# Nanobody design against a Xanthocytophaga DUF4377 domain-containing protein

Target: MKIKIVTIVALALYLCGCKKEEKQPEYGCDSPVLSTVRDVPGVLYYNKANNNISLVTQAGSIFGFYQVCNPEYEQFEQLNYKTQDSIPVLFDGQLKASEPQMSPAVYTYYTITILSISKR

Starting nanobody, numbered sequentially along the chain: QVQLVESGGGLVQAGGSLRLSCTASGYGFLVIIMAWYRQAPGKERELVAAIALDGGTNYADSVKGRFTISRDNTKNTVSLQMDSLKPEDTAVYYCNAASRDDNGNRVRDFWGQGTQVTVSS

In silico complex, binder last:
Amino acid sequence: MKIKIVTIVALALYLCGCKKEEKQPEYGCDSPVLSTVRDVPGVLYYNKANNNISLVTQAGSIFGFYQVCNPEYEQFEQLNYKTQDSIPVLFDGQLKASEPQMSPAVYTYYTITILSISKR
Amino acid sequence: QVQLVESGGGLVQAGGSLRLSCTASGYGFLVIIMAWYRQAPGKERELVAAIALDGGTNYADSVKGRFTISRDNTKNTVSLQMDSLKPEDTAVYYCNAASRDDNGNRVRDFWGQGTQVTVSS
Repeated sequence: MKIKIVTIVALALYLCGCKKEEKQPEYGCDSPVLSTVRDVPGVLYYNKANNNISLVTQAGSIFGFYQVCNPEYEQFEQLNYKTQDSIPVLFDGQLKASEPQMSPAVYTYYTITILSISKR
Repeated sequence: QVQLVESGGGLVQAGGSLRLSCTASGYGFLVIIMAWYRQAPGKERELVAAIALDGGTNYADSVKGRFTISRDNTKNTVSLQMDSLKPEDTAVYYCNAASRDDNGNRVRDFWGQGTQVTVSS
């Protein structure tokens, strides 16, 4: 059981003194952190054609699809993922809202900034 | 864009078997999950079975032990072997494929047109 703490802090912005009014998007990598997850088992998939990665989890009958906000984080390179189709991983990250989209009820879509990722 | 081509539906007596097949084709997408859904008249579409690129599977409770999903990753083909069929398995079966799009900003899924499975008593 975890207490979700939303911390909204005015950034240490410097000039003009009137730069504190900023709106965060409702979803995506620049949106507020909804929660922090730890030790989540999943699979990393690499798409050679688009040079992108996908993190996918399965909990019972529910698949989680994660859009990674920081794919150049050095721990991804340490996985050597470009030489493999898929890698079982454990990851920690900051969850953010995903763009609304129509999908089957068995898929849940997330946006995440990865804090830690390693092969399992 | 991804296109799905399905085959293998038909009429069968209770206790019989059918094998459905679906091939995903296209470029720029990595098809991570392939699945079969079904929809009977008057009911909502429901998951039957799914298989991930790494071989992980998921089955609806109503078909566990009777249906087997399998996948050929080199052809992006998913198959559903349906054994010990019951009249309640009668439905239109739809192939589904889930991937990220070309820009990696959205998860996309693609649907086949459906194939009828009818199980007579």

All structures and effects on binding here came from computation, not experiment.

## Trial 1

Predicted affinity following p.Leu30Thr in the binder's CDR1 turned out lower than the starting design's. Neither version had a reliable placement on the target, so contacts could not explain the drop.

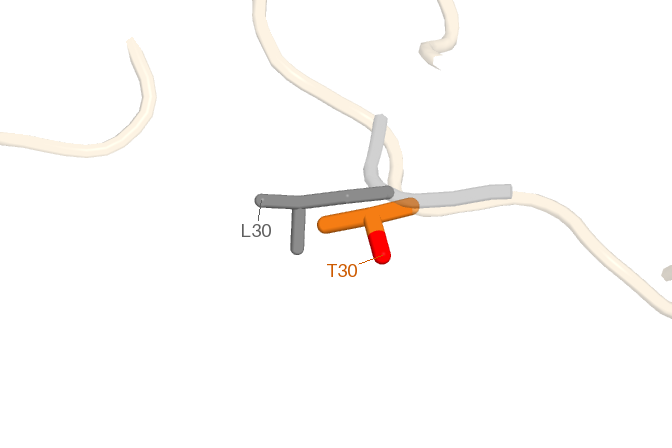
p.Leu30Thr with the old binder laid onto the new pose, old side chain gray and new orange; target residues, blue in close-ups, are too distant to appear. Dashes in these pictures mark polar contacts in a single prediction; the text follows the consensus of the predictions, so the two can differ.

## Trial 2

Combining p.Leu30Gly (CDR1), p.Ala52Ser (CDR2) and p.Asp102Gly (CDR3) gave a predicted looser binder than the starting design. The pose remained uncertain, and no single change could be blamed.

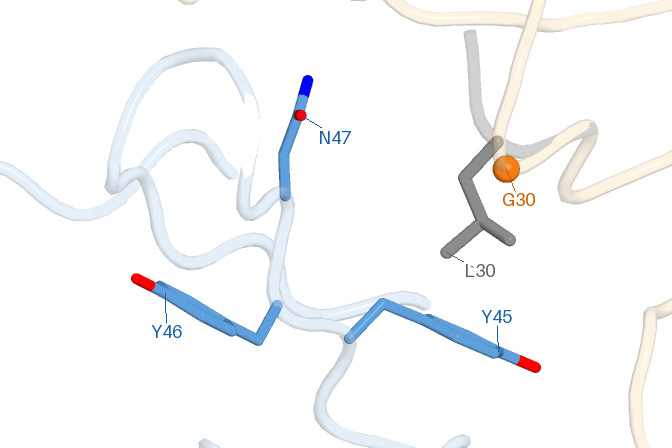
p.Leu30Gly with target Tyr45, Tyr46 and Asn47.

## Trial 3

In terms of predicted binding, p.Asn96Asp in CDR3 was a step backward. It swapped a neutral amide for a similarly shaped acid, but no dependable pose showed what that charge faced.

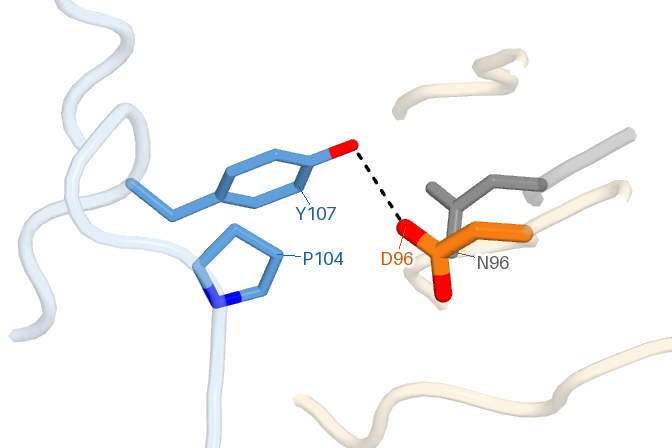
p.Asn96Asp with target Pro104 and Tyr107.

## Trial 4

After p.Gly28Leu in CDR1, modelled affinity was lower. Replacing glycine adds bulk and restricts the backbone, though the unresolved binding mode left the cause open.

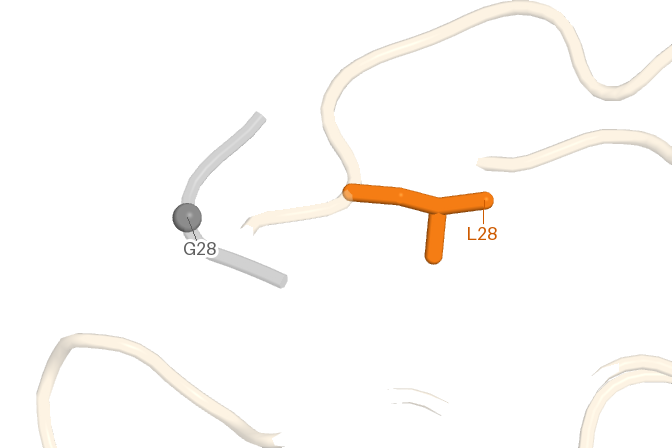
p.Gly28Leu with the old binder laid onto the new pose and no target residue close enough to draw.

## Trial 5

Benchmarked against the starting design, the p.Asp54Val variant ranked lower for predicted binding. Trading this CDR2 charge for a hydrophobic group produced no trustworthy interface to interpret.

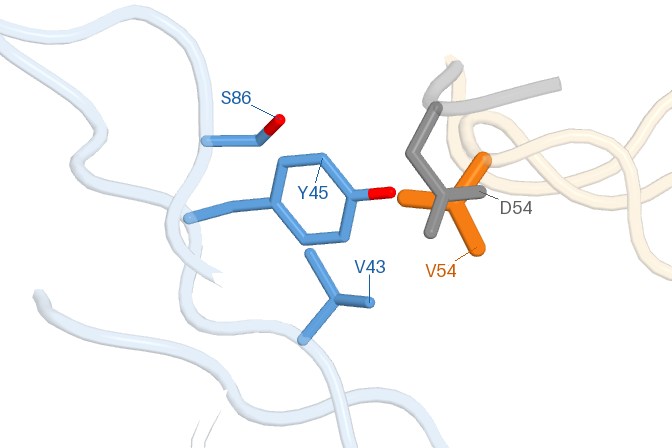
p.Asp54Val with target Val43, Tyr45 and Ser86.

## Trial 6

With p.Ile32Leu and p.Ile33Gln in CDR1 and p.Asp102Phe in CDR3, the binder was predicted to bind worse. Its placement stayed uncertain and the three effects were inseparable. The starting sequence remained the best design so far.

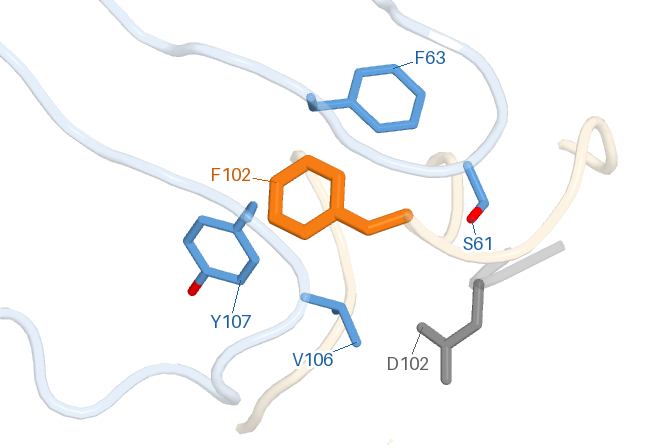
p.Asp102Phe with target Ser61, Phe63, Val106 and Tyr107, the old binder laid onto the new pose.

## Trial 7

Predicted affinity following p.Leu53Arg in CDR2 turned out far higher, and the change was kept. The binder now had a well-defined pose, with Arg53 lying against target Tyr45 and Asp85 and forming a salt bridge to the latter. Arginine can rest its long side chain along an aromatic ring while pairing with an acid. That charge pairing, impossible for leucine, plausibly anchored the binder.

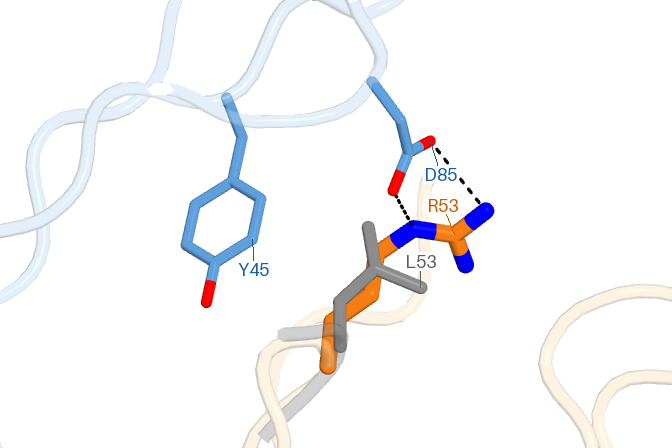
p.Leu53Arg with target Tyr45 and Asp85.

## Trial 8

The CDR1 change p.Ile33Met was flagged as probably far looser than the best design so far. Ile33 had nestled against target Phe63, Phe65 and Tyr107, whereas methionine left the pose unreliable again. Both are hydrophobic, so this aromatic patch may prefer a compact, branched side chain to a long, flexible one.

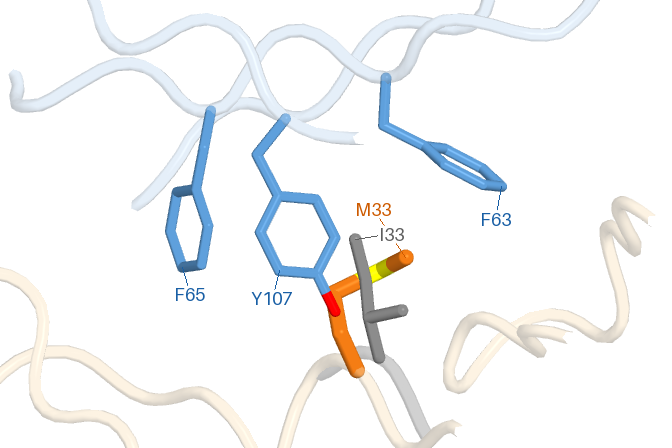
p.Ile33Met with target Phe63, Phe65 and Tyr107.

## Trial 9

For predicted binding, p.Ile32Val in CDR1 was a step backward. Valine met the same target residues as isoleucine: Tyr45, Val56 and Phe65. Being one carbon smaller, it presumably filled that hydrophobic space less completely.

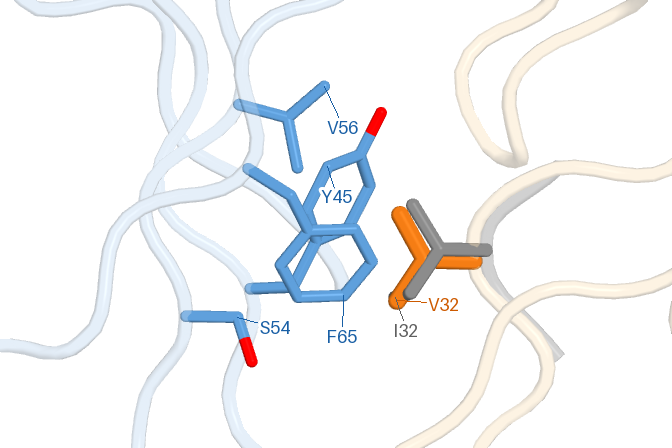
p.Ile32Val with target Tyr45, Ser54, Val56 and Phe65.

## Trial 10

After p.Phe29Thr in CDR1, computed affinity was lower. Both side chains only grazed target Asn47. Elsewhere, binder Asn96 gained a hydrogen bond to target Tyr107, and binder Arg100 reached target Asn52 and the Ile53 backbone. These contacts did not explain the loss; the phenylalanine may have supported its own loop.

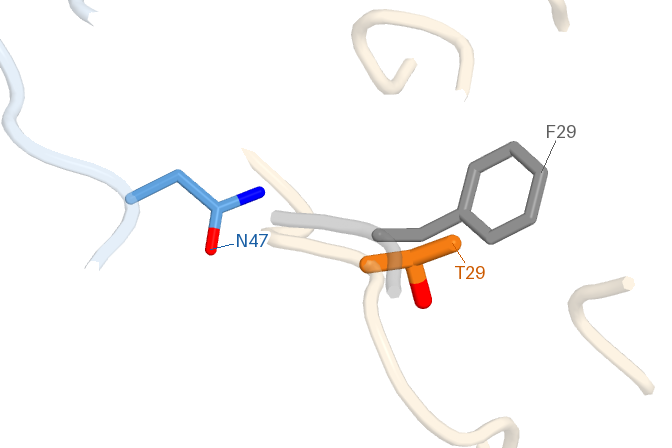
p.Phe29Thr with target Asn47.

## Trial 11

Benchmarked against the best design so far, the p.Arg100Gln variant ranked higher for predicted binding and was carried forward. In CDR3, Arg100 had leaned on target Ser54 and Gln67. Gln100 instead hydrogen-bonded to target Asn47, Ser54 and the Ile53 backbone. This patch is polar but uncharged, which likely suited a shorter amide able to both donate and accept hydrogen bonds.

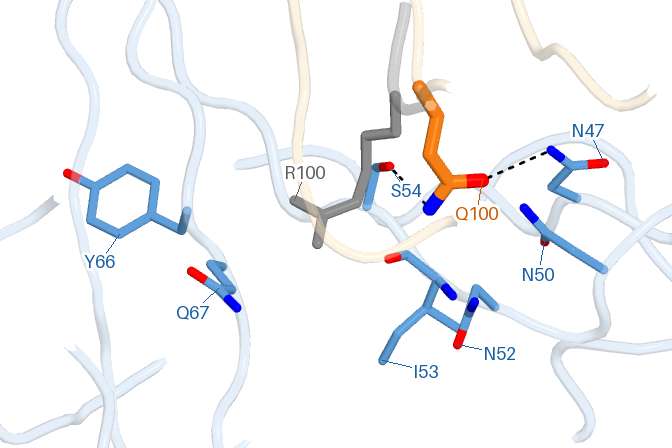
p.Arg100Gln with target Asn47, Asn50, Asn52, Ile53, Ser54, Tyr66 and Gln67.

## Trial 12

As for p.Ala52Phe in CDR2, the binder ended up with far worse predicted binding. Ala52 had only brushed target Tyr45 and Phe63, while phenylalanine pressed against Val56, Gln58 and Phe63. However, binder Arg53 lost its packing against target Asp85, and binder Asp54 lost its backbone and side-chain hydrogen bonds to target Tyr45. The ring seemingly displaced its neighbors.

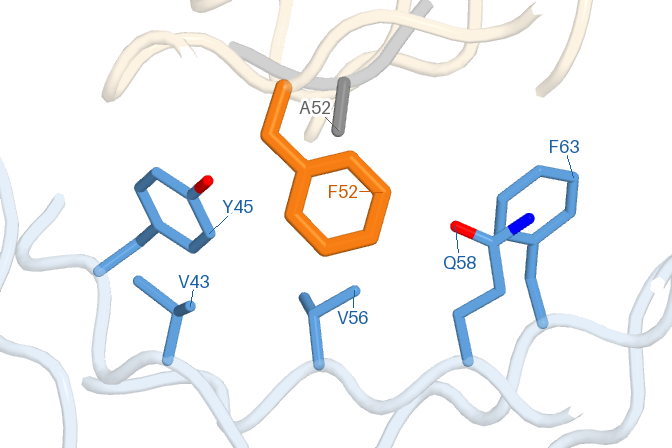
p.Ala52Phe with target Val43, Tyr45, Val56, Gln58 and Phe63.

## Trial 13

Predicted affinity following p.Ala52Trp in CDR2, with p.Gln100Thr and p.Val107Leu in CDR3, turned out far lower. Trp52 spread across target Val43, Tyr45, Val56, Thr57, Gln58 and Phe63, hydrogen-bonding to Gln58, but binder Asp54 again lost its backbone bond to Tyr45.

Thr100 kept the bond to target Asn47 but not those to Ser54 and Ile53. Binder Leu107 still touched target Phe65, yet lost valine's contact with Tyr109 and backbone bond to Gln101. Any of the three changes could have contributed.

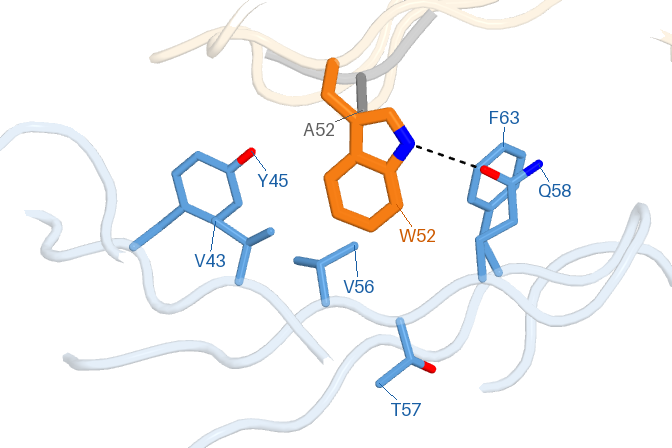
p.Ala52Trp with target Val43, Tyr45, Val56, Thr57, Gln58 and Phe63.

## Trial 14

The CDR2 change p.Ala52Lys was flagged as probably looser than the best design so far. Lysine rested against target Phe63, which alanine had only skimmed, while binder Asp54 lost its contact with target Val43 and its backbone bond to Tyr45. That bond vanished with phenylalanine, tryptophan and lysine alike, suggesting that position 52 had little room for bulk.

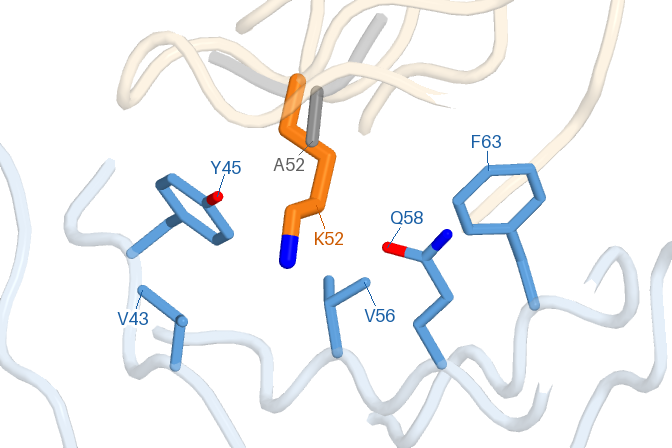
p.Ala52Lys with target Val43, Tyr45, Val56, Gln58 and Phe63.

## Trial 15

In terms of predicted binding, p.Arg53Tyr in CDR2 was a large step backward. Tyrosine still lay against target Tyr45 and Asp85, but a hydrogen bond replaced the salt bridge. A new contact between binder Leu30 and target Tyr45 did not compensate. With neutral leucine and tyrosine both trailing arginine, the positive charge appeared to matter.

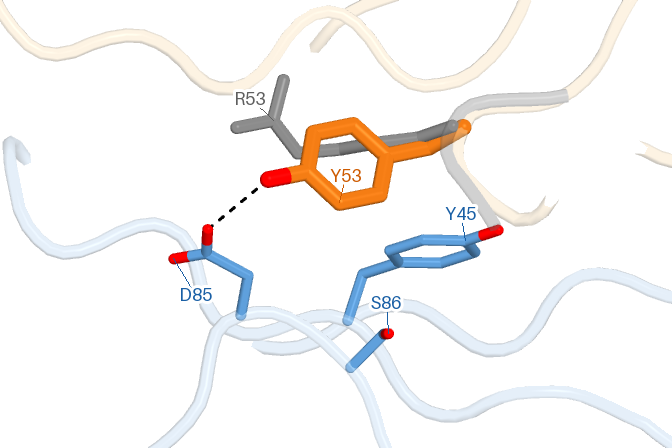
p.Arg53Tyr with target Tyr45, Asp85 and Ser86.

## Trial 16

After p.Asn58Ala in CDR2, modelled affinity was higher, and the change was retained. Alanine stayed against target Ser61 but gave up asparagine's hydrogen bond to that residue's backbone. Binder Gln100 and Arg106 gained contacts with target Asn52 and Gln67 respectively, while binder Asp54 left target Val43. The smaller residue perhaps let the binder settle better, outweighing the lost bond.

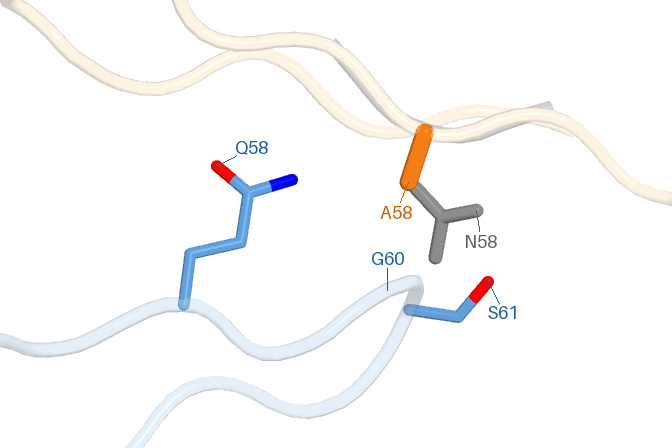
p.Asn58Ala with target Gln58, Gly60 and Ser61.

## Trial 17

Benchmarked against the best design so far, the p.Arg106Gly variant ranked far lower for predicted binding. This CDR3 arginine had lain along target Gln67 and formed a salt bridge with Glu99; glycine made only a glancing contact with Gln67. Packing also shifted around binder Ile32, Tyr37 and Asn96. Losing the charge pair was the likeliest cause, possibly compounded by a floppier loop.

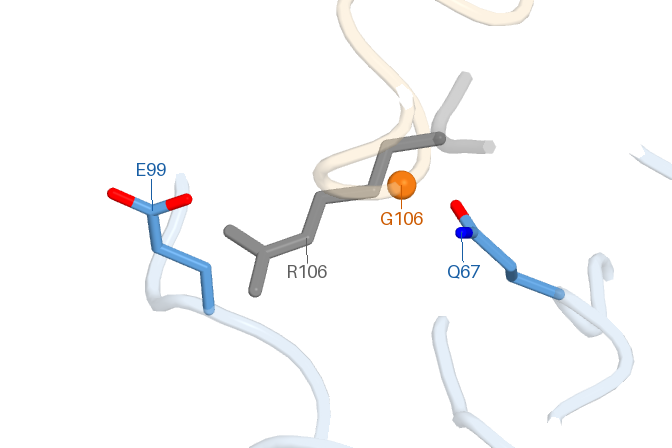
p.Arg106Gly with target Gln67 and Glu99.

## Trial 18

With p.Ile32Tyr and p.Ile33Leu in CDR1 and p.Val107Ile in CDR3, the binder was predicted to bind better, and all three were kept. Tyr32 preserved isoleucine's contacts with target Tyr45 and Val56, reached Phe65 and hydrogen-bonded to Ser54, as suits a ring tipped with a hydroxyl. Leu33 held the same aromatic patch as Ile33. Binder Ile107 retained valine's contacts with target Phe65 and Tyr109 and its backbone bond to Gln101.

Elsewhere, binder framework Tyr37 gained a hydrogen bond to target Tyr107, while binder Gly28 lost its backbone bond to target Asn47 and binder Asp54 its side-chain bond to target Tyr45. Tyr32 showed the clearest local gain, but no variant isolated its contribution.

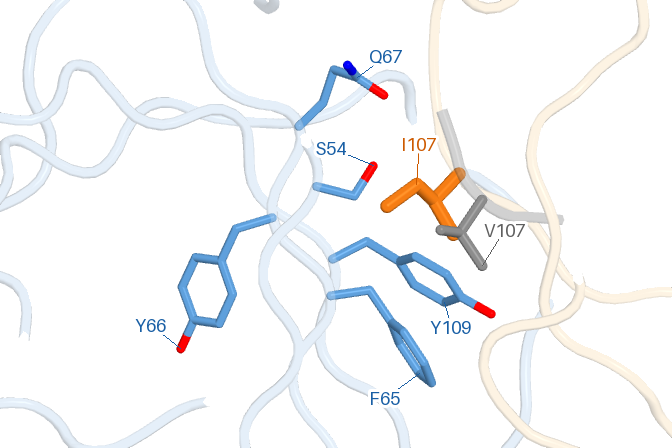
p.Val107Ile with target Ser54, Phe65, Tyr66, Gln67 and Tyr109.

## The final design and what the predictions favor

The best design overall carried p.Ile32Tyr, p.Ile33Leu, p.Leu53Arg, p.Asn58Ala, p.Arg100Gln and p.Val107Ile. It had a confidently modelled interface and far better predicted binding than the start.

Final sequence: QVQLVESGGGLVQAGGSLRLSCTASGYGFLVYLMAWYRQAPGKERELVAAIARDGGTAYADSVKGRFTISRDNTKNTVSLQMDSLKPEDTAVYYCNAASQDDNGNRIRDFWGQGTQVTVSS

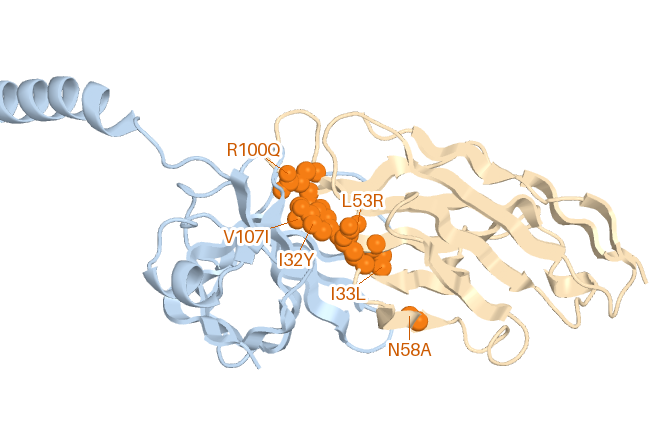
The final complex, with the target pale blue, the binder pale orange and side chains that differ from the start as orange spheres.

The predictions favored a hydrophobic center flanked by charge pairs. Target Tyr45, Val56, Phe63, Phe65, Tyr107 and Tyr109 formed that center, met by binder Tyr32 and branched hydrophobic residues at 33 and 107. The final residues at these three positions were supported only as a set. Arginines at binder positions 53 and 106 paired with target Asp85 and Glu99, and replacing either carried a large predicted cost.

The polar patch around target Asn47, Asn52 and Ser54 favored glutamine over arginine at binder position 100. Alanine was preferred at 52, apparently leaving room for binder Asp54's backbone bond to target Tyr45, and also at 58.

The predictions argued against bulk at binder position 52, methionine at 33, a smaller residue at 32, threonine for Phe29 and loss of either salt bridge. Extra contacts did not help when they came at the expense of a neighbor's interactions.